# Side-chain replacements in a nanobody against an SMI1/KNR4 family protein

The target was an SMI1/KNR4 family protein from Actinomycetes.

Target sequence: MKERLTWPVLLGMAISTKGEMEQQGNYLGGVTLPREKAAELAVVDFERSIGEVLPSSYRSFLLHANGWEEFFYTMDLFGLPELLGRGKWRHASFLLQTYSDEGDLCDSGLEIDGLIPVAANQGRDLVVTVREGWPGAGATVWFDGGVIGRFSDFQEFFEHVVDMERAYLARGSSKP

Starting nanobody, numbered sequentially along the chain: EVQLVESGGGLVQAGGSLRLSCVASGITFGNGLVAWYRQPPGNERDWVATIYGDHTEYADSVKGRFTVSRDNAKNTLYLQMNSLEPEDTATYYCWDFRRNIWGQGTLVTVSS

Structure prediction before any mutation:
């Protein structure tokens, strides 16, 4: 079984991929950088306030990047600021309730109380991770009008986006 | 049934003060993460302040003027609003992170 890539390597790959896309002029989204890592004490204080630890993959991401604005087109990866109410959190909260009301969570075997939004845009894109203490803790699901991706954890979701961008880059790399 | 009910809104002159309350039933705030948002007329709902454990965070536009607090014996979240400006006119909502629930809102109107 192959060992998983570390967050410093994954972040470096994501940054490099976006830089290559920008040089080709083919990237339609903005090119941004991840935020500085969250302090471990800040993560611990947040976890104490919600009465649970964060799913390990997402928690580890925060300790290397405290979110990433416009990580994929207009989709932000959430850090502690969003979980505390800043940024696109209000829209993510609205989307979560909307998908619940429309039956999309139930149809996917998910319960609203067991989920944390971890990425969103201002449209229909919502990424959630299953809370610790719930069945399937750490599982990560991407919604856009319905489920468009299911991942074992946040890192697998992140890797999927990088893989999509690398595939796009390969198709568009006819330029010298 | 889980409910959050805001109160304390009203009409106030610029420079004045108001204290909003949010009473929870069906859940206990405790040290949990709870927040105030506001929706100005014709605009999107904006984050105002969050309290979690012993920590508070504020939007830049209200920092120094607003204070969020809670009284766990009354299961109530407060927003003390001082030095009110017409731009603070909005419906103010209470929100609970753990259950992702909102109150019905309380209207604050600040006249010039």
């Amino acid at each position: 079984m192959k060992e998983r890539l570390t967050w410093p390597v994954l972040l470096g790959m994501a940054i490099s991929t976006k830089g290559e896309m920008e040089q080709q002029g083919n990237y339609l989204g903005g090119v941004t950088l991840p935020r500085e890592k969250a302090a471990e004490l800040a993560v611990v204080d947040f976890e104490r306030s919600i009465g649970e630890v964060l799913p390990s993959s997402y928690r580890s991401f925060l300790l290397h990047a405290n979110g990433w604005e416009e990580f994929f087109y207009t989709m932000d990866l959430f850090g502690l600021p969003e979980l505390l109410g800043r940024g696109k959190w209000r829209h993510a909260s609205f989307l979560l309730q909307t998908y619940s009301d429309e039956g999309d969570l139930c149809d996917s075997g998910l319960e609203i109380d067991g989920l944390i939004p971890v990425a969103a845009n201002q449209g229909r894109d919502l990424v959630v991770t299953v809370r610790e203490g719930w069945p399937g803790a750490g599982a990560t699901v991407w919604f856009d009008g319905g489920v468009i991706g299911r991942f074992s954890d946040f890192q697998e979701f992140f890797e999927h986006v990088v893989d999509m961008e690398r595939a796009y880059l390969a198709r568009g790399s006819s330029k010298p | 049934e889980v409910q959050l009910v805001e109160s304390g809104g009203g009409l106030v002159q610029a420079g004045g003060s108001l204290r909003l309350s949010c009473v929870a039933s069906g859940i206990t705030f405790g040290n949990g993460l709870v927040a105030w948002y506001r929706q100005p007329p014709g605009n999107e709902r904006d984050w105002v302040a969050t309290i979690y454990g012993d920590h508070t965070e504020y939007a830049d536009s209200v920092k120094g003027r607003f204070t969020v607090s809670r009284d766990n014996a009354k299961n109530t979240l407060y927003l003390q609003m001082n030095s009110l400006e017409p731009e603070d006119t909005a419906t103010y909502y209470c929100w609970d992170f753990r259950r992702n629930i909102w109150g019905q809102g309380t209207l604050v109107t600040v006249s010039s």

All structures and binding outcomes here were computed from models of the complex, not measured.

## Phe29→Leu

Phe29, in the nanobody's CDR1 loop, had no consistent contact with the target. Its replacement by leucine was predicted to be tolerated, with no clear gain, so the starting design remained the current lead.

Leu29 also stayed clear of the target, which probably explained the indifference. Elsewhere, the binder's Leu33 gained contacts while its Asn100 lost some.

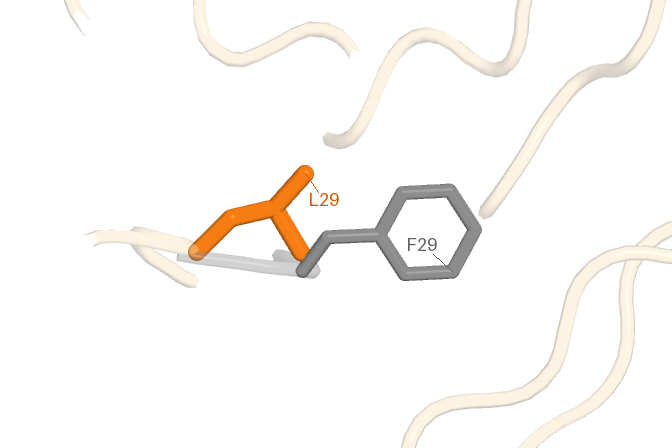
Phe29→Leu, with the old side chain gray and the new one orange; target residues, blue in close-ups, were too distant to draw here. The close-ups each come from a single predicted structure, whose polar contacts are dashed; some don't hold up in repeat predictions, and the text doesn't count them.

## Asn31→Glu

Asn31 of CDR1, which only grazed the target's Ser49, became glutamate. This was predicted to destabilize the complex severely, and the variant was dropped.

No reliable binding arrangement emerged. A longer, negatively charged side chain may have suited this edge of the interface poorly, but there were no trustworthy contacts to show why.

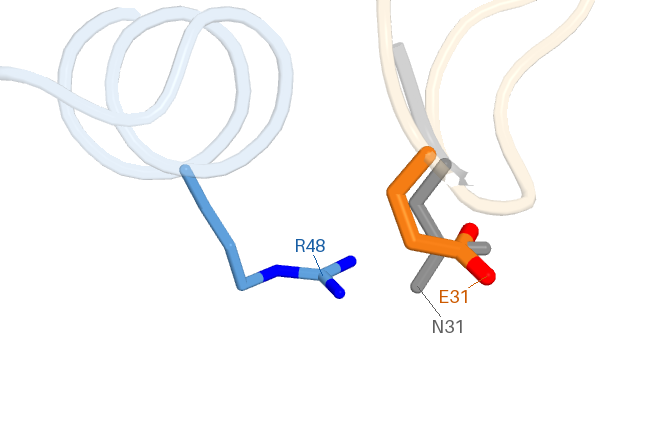
Asn31→Glu, superimposed on the earlier design's pose, with target Arg48.

## Tyr52→Asn

In CDR2, Tyr52 rested against the target's Ser49 and Leu84. With asparagine there, the modelled interaction got weaker, so tyrosine was kept.

Asn52 made no lasting contact, and the nanobody sat differently on the target. A short polar side chain probably could not cover Leu84 as the aromatic ring had.

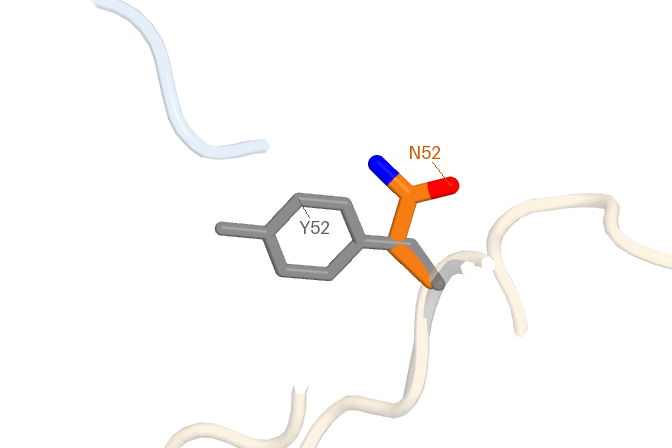
Tyr52→Asn, with the old binder superimposed on the variant's pose and no target residue near enough to draw.

## Trp95→Phe

Trp95 of CDR3 lay against Trp89, on a target helix. Exchanging it for phenylalanine was predicted to be highly damaging, and the current lead stood.

The variant could not be placed on the target with confidence. Phenylalanine is also aromatic, which suggested that the size or shape of tryptophan's double ring mattered.

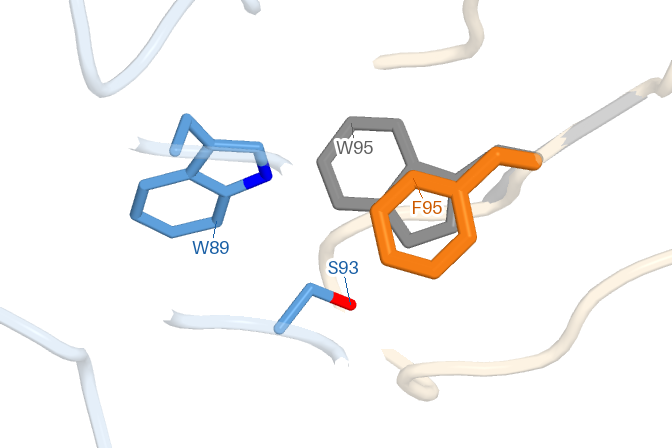
Trp95→Phe, superimposed on the earlier design's pose, with target Trp89 and Ser93.

## Val34→Ser

Val34, a CDR1 residue without persistent target contacts, was replaced by the smaller, polar serine. The change was expected to enhance affinity, and this variant became the current lead.

Ser34 did not engage the target either, but its neighbor Leu33 gained contact with target Ile50 and a backbone-to-backbone hydrogen bond with target Ser49. The binder's Phe97 traded target Leu83 for Ile116, and its Asn100 sat less snugly against target Ser93. The benefit therefore seemed indirect, perhaps arising from how the loops settled.

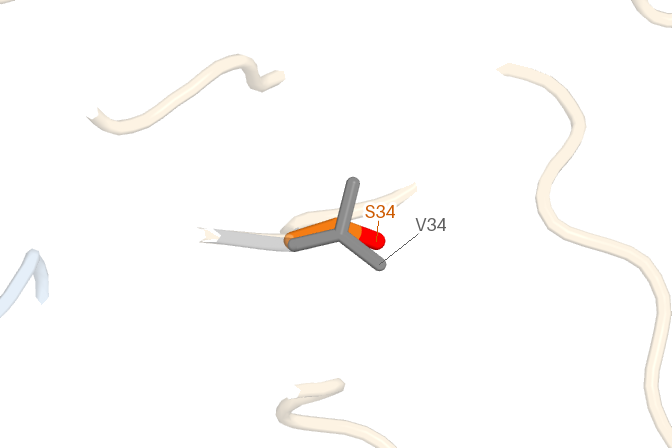
Val34→Ser, with no target residue near enough to draw.

## Leu33→Val

Leu33 of CDR1 now touched the target's Phe46, Ile50 and Leu84, besides its backbone bond to Ser49. Shortening it to valine was predicted to stabilize the complex greatly, and Val33 joined Ser34 in the current lead.

Val33 kept only the contacts with Phe46 and Leu84. Elsewhere in the binder, the Gly53 backbone bonded to target Ser49, Tyr37 settled against target Gly85, and Trp47 lost its hydrogen bond to the target's Leu84 backbone. A compact hydrophobic group may have let the surrounding residues seat better, even though it touched less of the target itself.

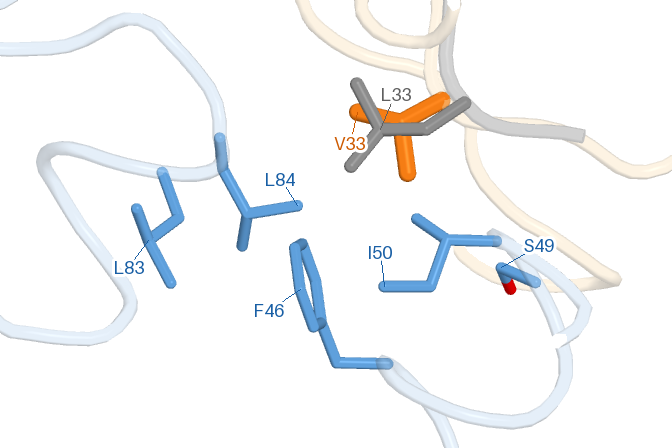
Leu33→Val among target Phe46, Ser49, Ile50, Leu83 and Leu84.

## Phe29→Leu and Arg98→Lys

This variant combined leucine in place of the non-contacting Phe29 with lysine in place of CDR3's Arg98, whose backbone hydrogen-bonded to target Arg131. Together they were predicted to be advantageous, and both entered the current lead.

Lys98 preserved the backbone bond, and Leu29 remained off the interface. The binder's Tyr37 gained contact with target Arg90, while its His55 fitted less closely against target Asp45. These shifts offered no clear explanation. Phe29→Leu had been neutral alone, but in a different background, so neither replacement could take sole credit.

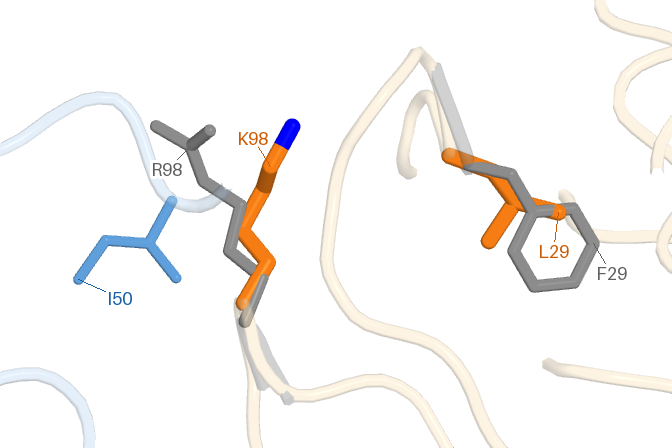
Arg98→Lys and Phe29→Leu, with target Ile50.

## Arg99→Lys

Arg99 of CDR3 lay alongside the target's Asp113 and formed a salt bridge with it. Lysine in its place left the modelled interaction about as strong as before and was not adopted.

Lys99 reproduced both the close contact and the salt bridge, suggesting that either long, positive side chain could serve. Added contacts elsewhere, with target Ser93 and Phe94, brought no evident advantage.

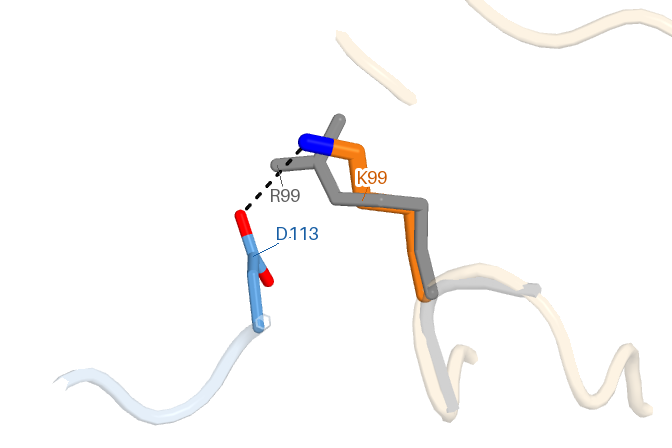
Arg99→Lys beside target Asp113.

## Asn100→Ala

Asn100 in CDR3, a hydrogen-bond partner of target Ser93, was trimmed to alanine. This was expected to reduce affinity sharply, so asparagine stayed.

Ala100 had no stable contact, and the binder's framework residue Trp102 also lost its hydrogen bond to Ser93. Asparagine's amide probably supported a small polar network that a methyl group could not maintain.

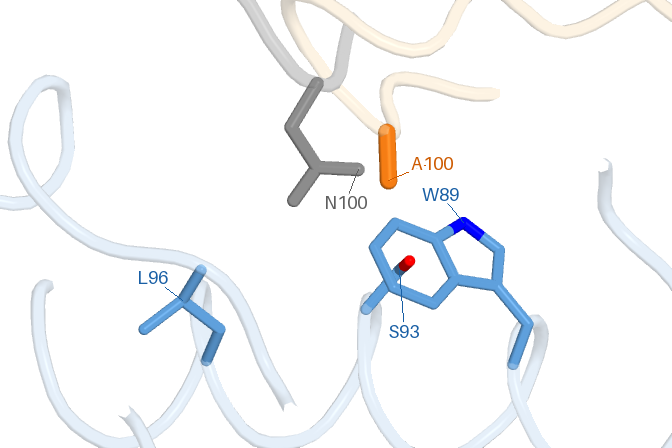
Asn100→Ala with target Trp89, Ser93 and Leu96.

## Glu57→Asp

Glu57 of CDR2 formed a salt bridge with Arg86 in a target loop. The shorter aspartate was predicted to be tolerated, with little change either way, and the current lead kept glutamate.

Asp57 still paired with Arg86. The binder's Tyr58 backbone also bonded to that arginine, and contacts appeared with target Ser93 and Phe94. Charge seemed to matter more than exact length, perhaps because arginine is flexible enough to meet either acid.

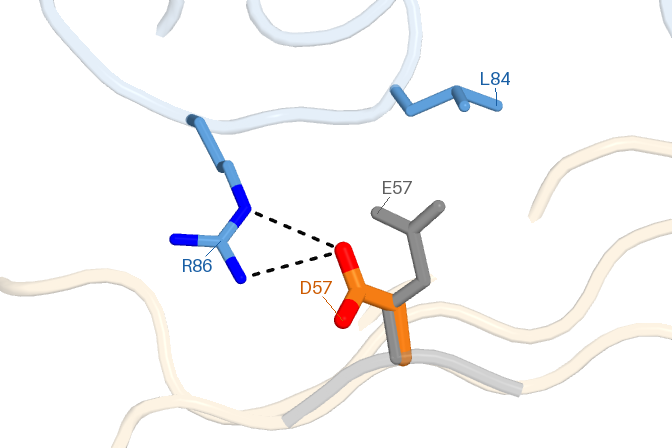
Glu57→Asp with target Leu84 and Arg86.

## Trp95→Val

The binder's Trp95, still resting on target Trp89, was changed to the small, branched valine. The modelled interaction got much weaker, and the replacement was discarded.

As with phenylalanine, no dependable pose was found. Hydrophobic character alone apparently could not substitute for the broad face of the indole ring.

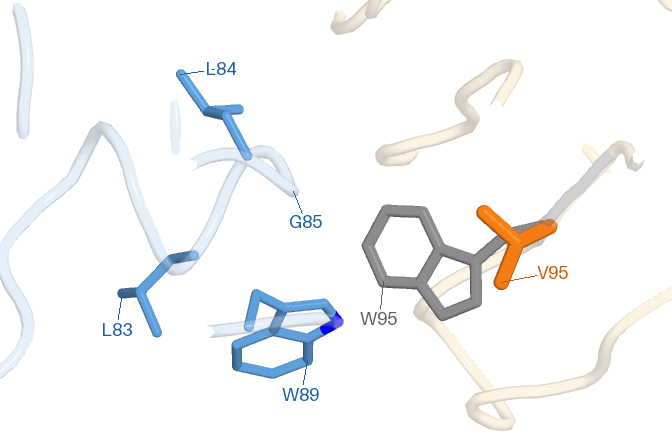
Trp95→Val, superimposed on the earlier design's pose, with target Leu83, Leu84, Gly85 and Trp89.

## Arg99→Gly

Arg99, the CDR3 partner of target Asp113, became glycine. The replacement was predicted to destabilize the complex and was not carried forward.

Contact with Asp113 disappeared, as did the bond between the binder's Lys98 backbone and target Arg131. Since lysine had been tolerated at position 99, losing the salt bridge was a likely cause, although glycine's flexibility may also have loosened the loop.

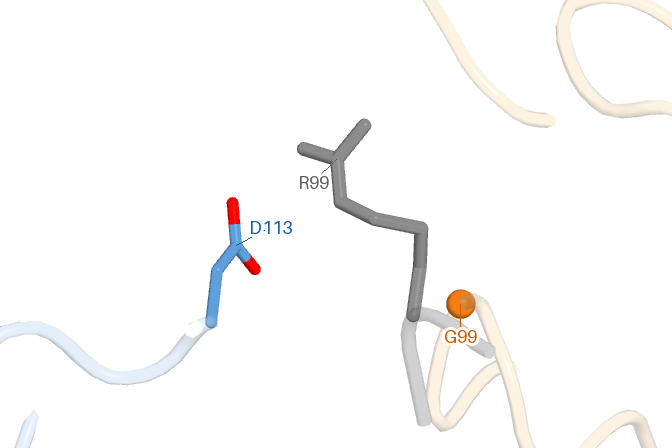
Arg99→Gly with target Asp113.

## Trp95→Lys

Here lysine took the place of the binder's Trp95, opposite target Trp89. It was expected to reduce affinity greatly, leaving the current lead unchanged.

Again the model gave no convincing arrangement. With a smaller aromatic, an aliphatic and a charged residue all faring badly, the simplest inference was that this site favored tryptophan's large, flat ring system.

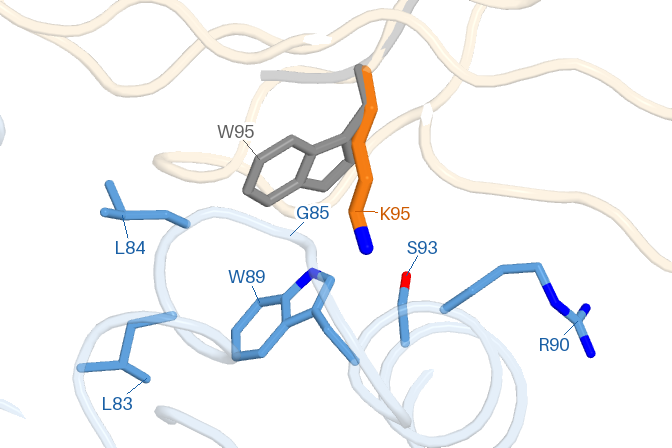
Trp95→Lys, superimposed on the earlier design's pose, with target Leu83, Leu84, Gly85, Trp89, Arg90 and Ser93.

## Phe97→Val

Phe97 of CDR3 nestled among the target's Phe46, Ile50, Trp89 and Ile116. Valine at this position was predicted to be very damaging, and phenylalanine was retained.

Val97 touched only target Gly85 and Trp89. Among other rearrangements, the binder's Val33 lost contact with target Phe46, and its Tyr37 lost close contact with target Gly85 and Arg90. Valine was probably too short to fill the hydrophobic pocket, with effects that spread across the interface.

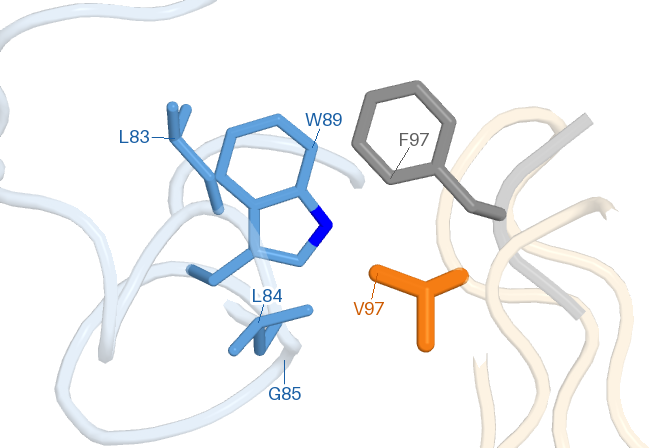
Phe97→Val, with the old binder superimposed on the variant's pose, near target Leu83, Leu84, Gly85 and Trp89.

## Gly32→Arg and Phe97→Tyr

Gly32 of CDR1, which just brushed target Ser49, became arginine, while Phe97 in its hydrophobic pocket became tyrosine. The pair was predicted to destabilize the complex strongly, and neither was kept.

The nanobody's placement was too uncertain to assign contacts. Arginine might have crowded the interface, or tyrosine's hydroxyl might have been buried without a partner, but their effects could not be separated.

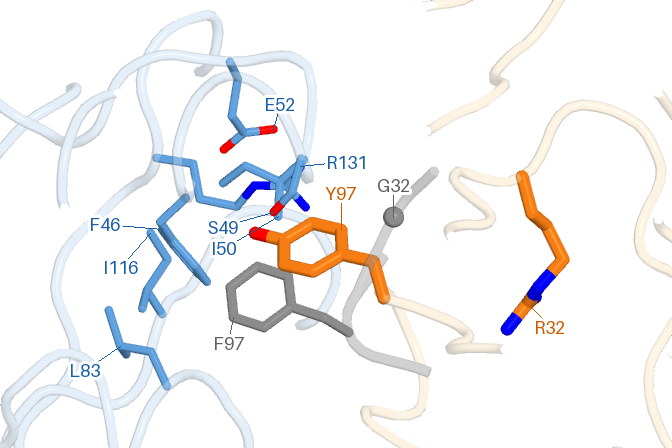
Phe97→Tyr and Gly32→Arg with target Phe46, Ser49, Ile50, Glu52, Leu83, Ile116 and Arg131.

## Phe97→Met

Methionine replaced the binder's Phe97, whose ring had met target Phe46, Ile50, Trp89 and Ile116. The modelled interaction became far weaker, so the current lead held.

Met97 retained Phe46 and Trp89 and reached target Leu83, but missed Ile50 and Ile116. Backbone hydrogen bonds from the binder's Gly53 to target Ser49 and from its Lys98 to target Arg131 also vanished. Taken with the valine result, this suggested that the pocket favored a rigid phenyl ring over a merely nonpolar group.

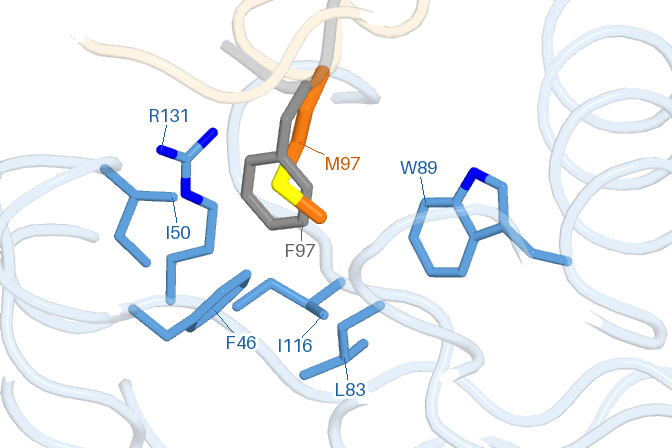
Phe97→Met among target Phe46, Ile50, Leu83, Trp89, Ile116 and Arg131.

## Tyr52→Leu and Asn100→Gln

The binder's Tyr52, against target Ser49 and Leu84, became leucine, and its Asn100, bonded to target Ser93, became glutamine. This combination was expected to reduce affinity drastically and was set aside.

Leu52 kept tyrosine's partners and added target Phe46, while Gln100 bonded to the backbone of target Leu115 instead of to Ser93. The binder's Gly53, His55 and Trp102 lost hydrogen bonds to target Ser49, Asp45 and Ser93, respectively. The disruption around Ser93 echoed Asn100→Ala, but CDR2 was disturbed too, so either replacement or both could have been responsible.

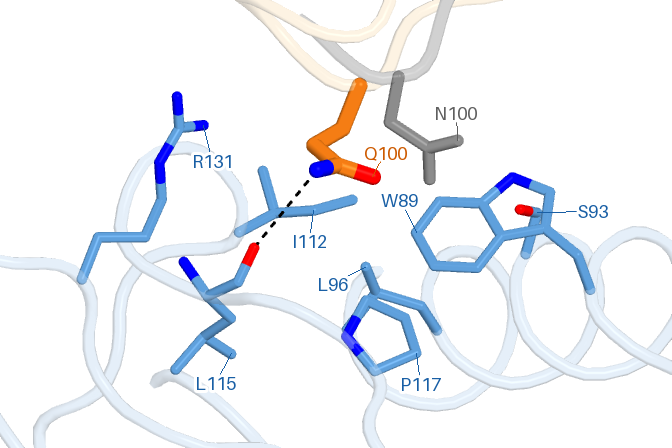
Asn100→Gln with target Trp89, Ser93, Leu96, Ile112, Leu115, Pro117 and Arg131.

## The final design and the target's preferences

The best design overall carried Phe29→Leu, Leu33→Val, Val34→Ser and Arg98→Lys. Its interface was modelled with confidence, and its predicted interaction was much stronger than that of the starting nanobody.

Final sequence: EVQLVESGGGLVQAGGSLRLSCVASGITLGNGVSAWYRQPPGNERDWVATIYGDHTEYADSVKGRFTVSRDNAKNTLYLQMNSLEPEDTATYYCWDFKRNIWGQGTLVTVSS

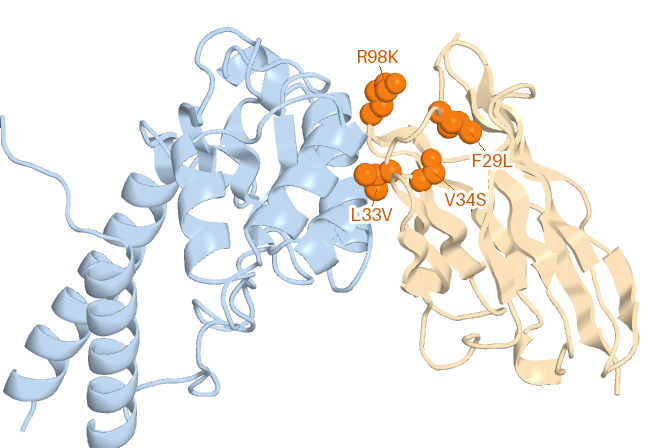
The whole final complex, with the target pale blue, the binder pale orange and side chains differing from the start as orange spheres.

The predictions favored an aromatic core in CDR3, with Trp95 against target Trp89 and Phe97 among target Phe46, Ile50, Trp89 and Ile116. Beside it, they preferred a compact valine at binder position 33 and tyrosine over asparagine at 52, both touching target Leu84. Serine at binder position 34 appeared to help indirectly.

Around that core, the models favored Asn100 bonding to target Ser93 and a positive residue at 99 facing target Asp113, and they accepted either acid at 57 opposite target Arg86. The binder's framework residues Tyr37, Glu44, Arg45 and Trp47 also engaged the target around Gly85, Arg86 and Arg90, though they were never varied.

The predictions argued against shrinking the core aromatics or exchanging them for flexible chains, stripping the side chains at binder positions 99 and 100, and placing glutamate at 31.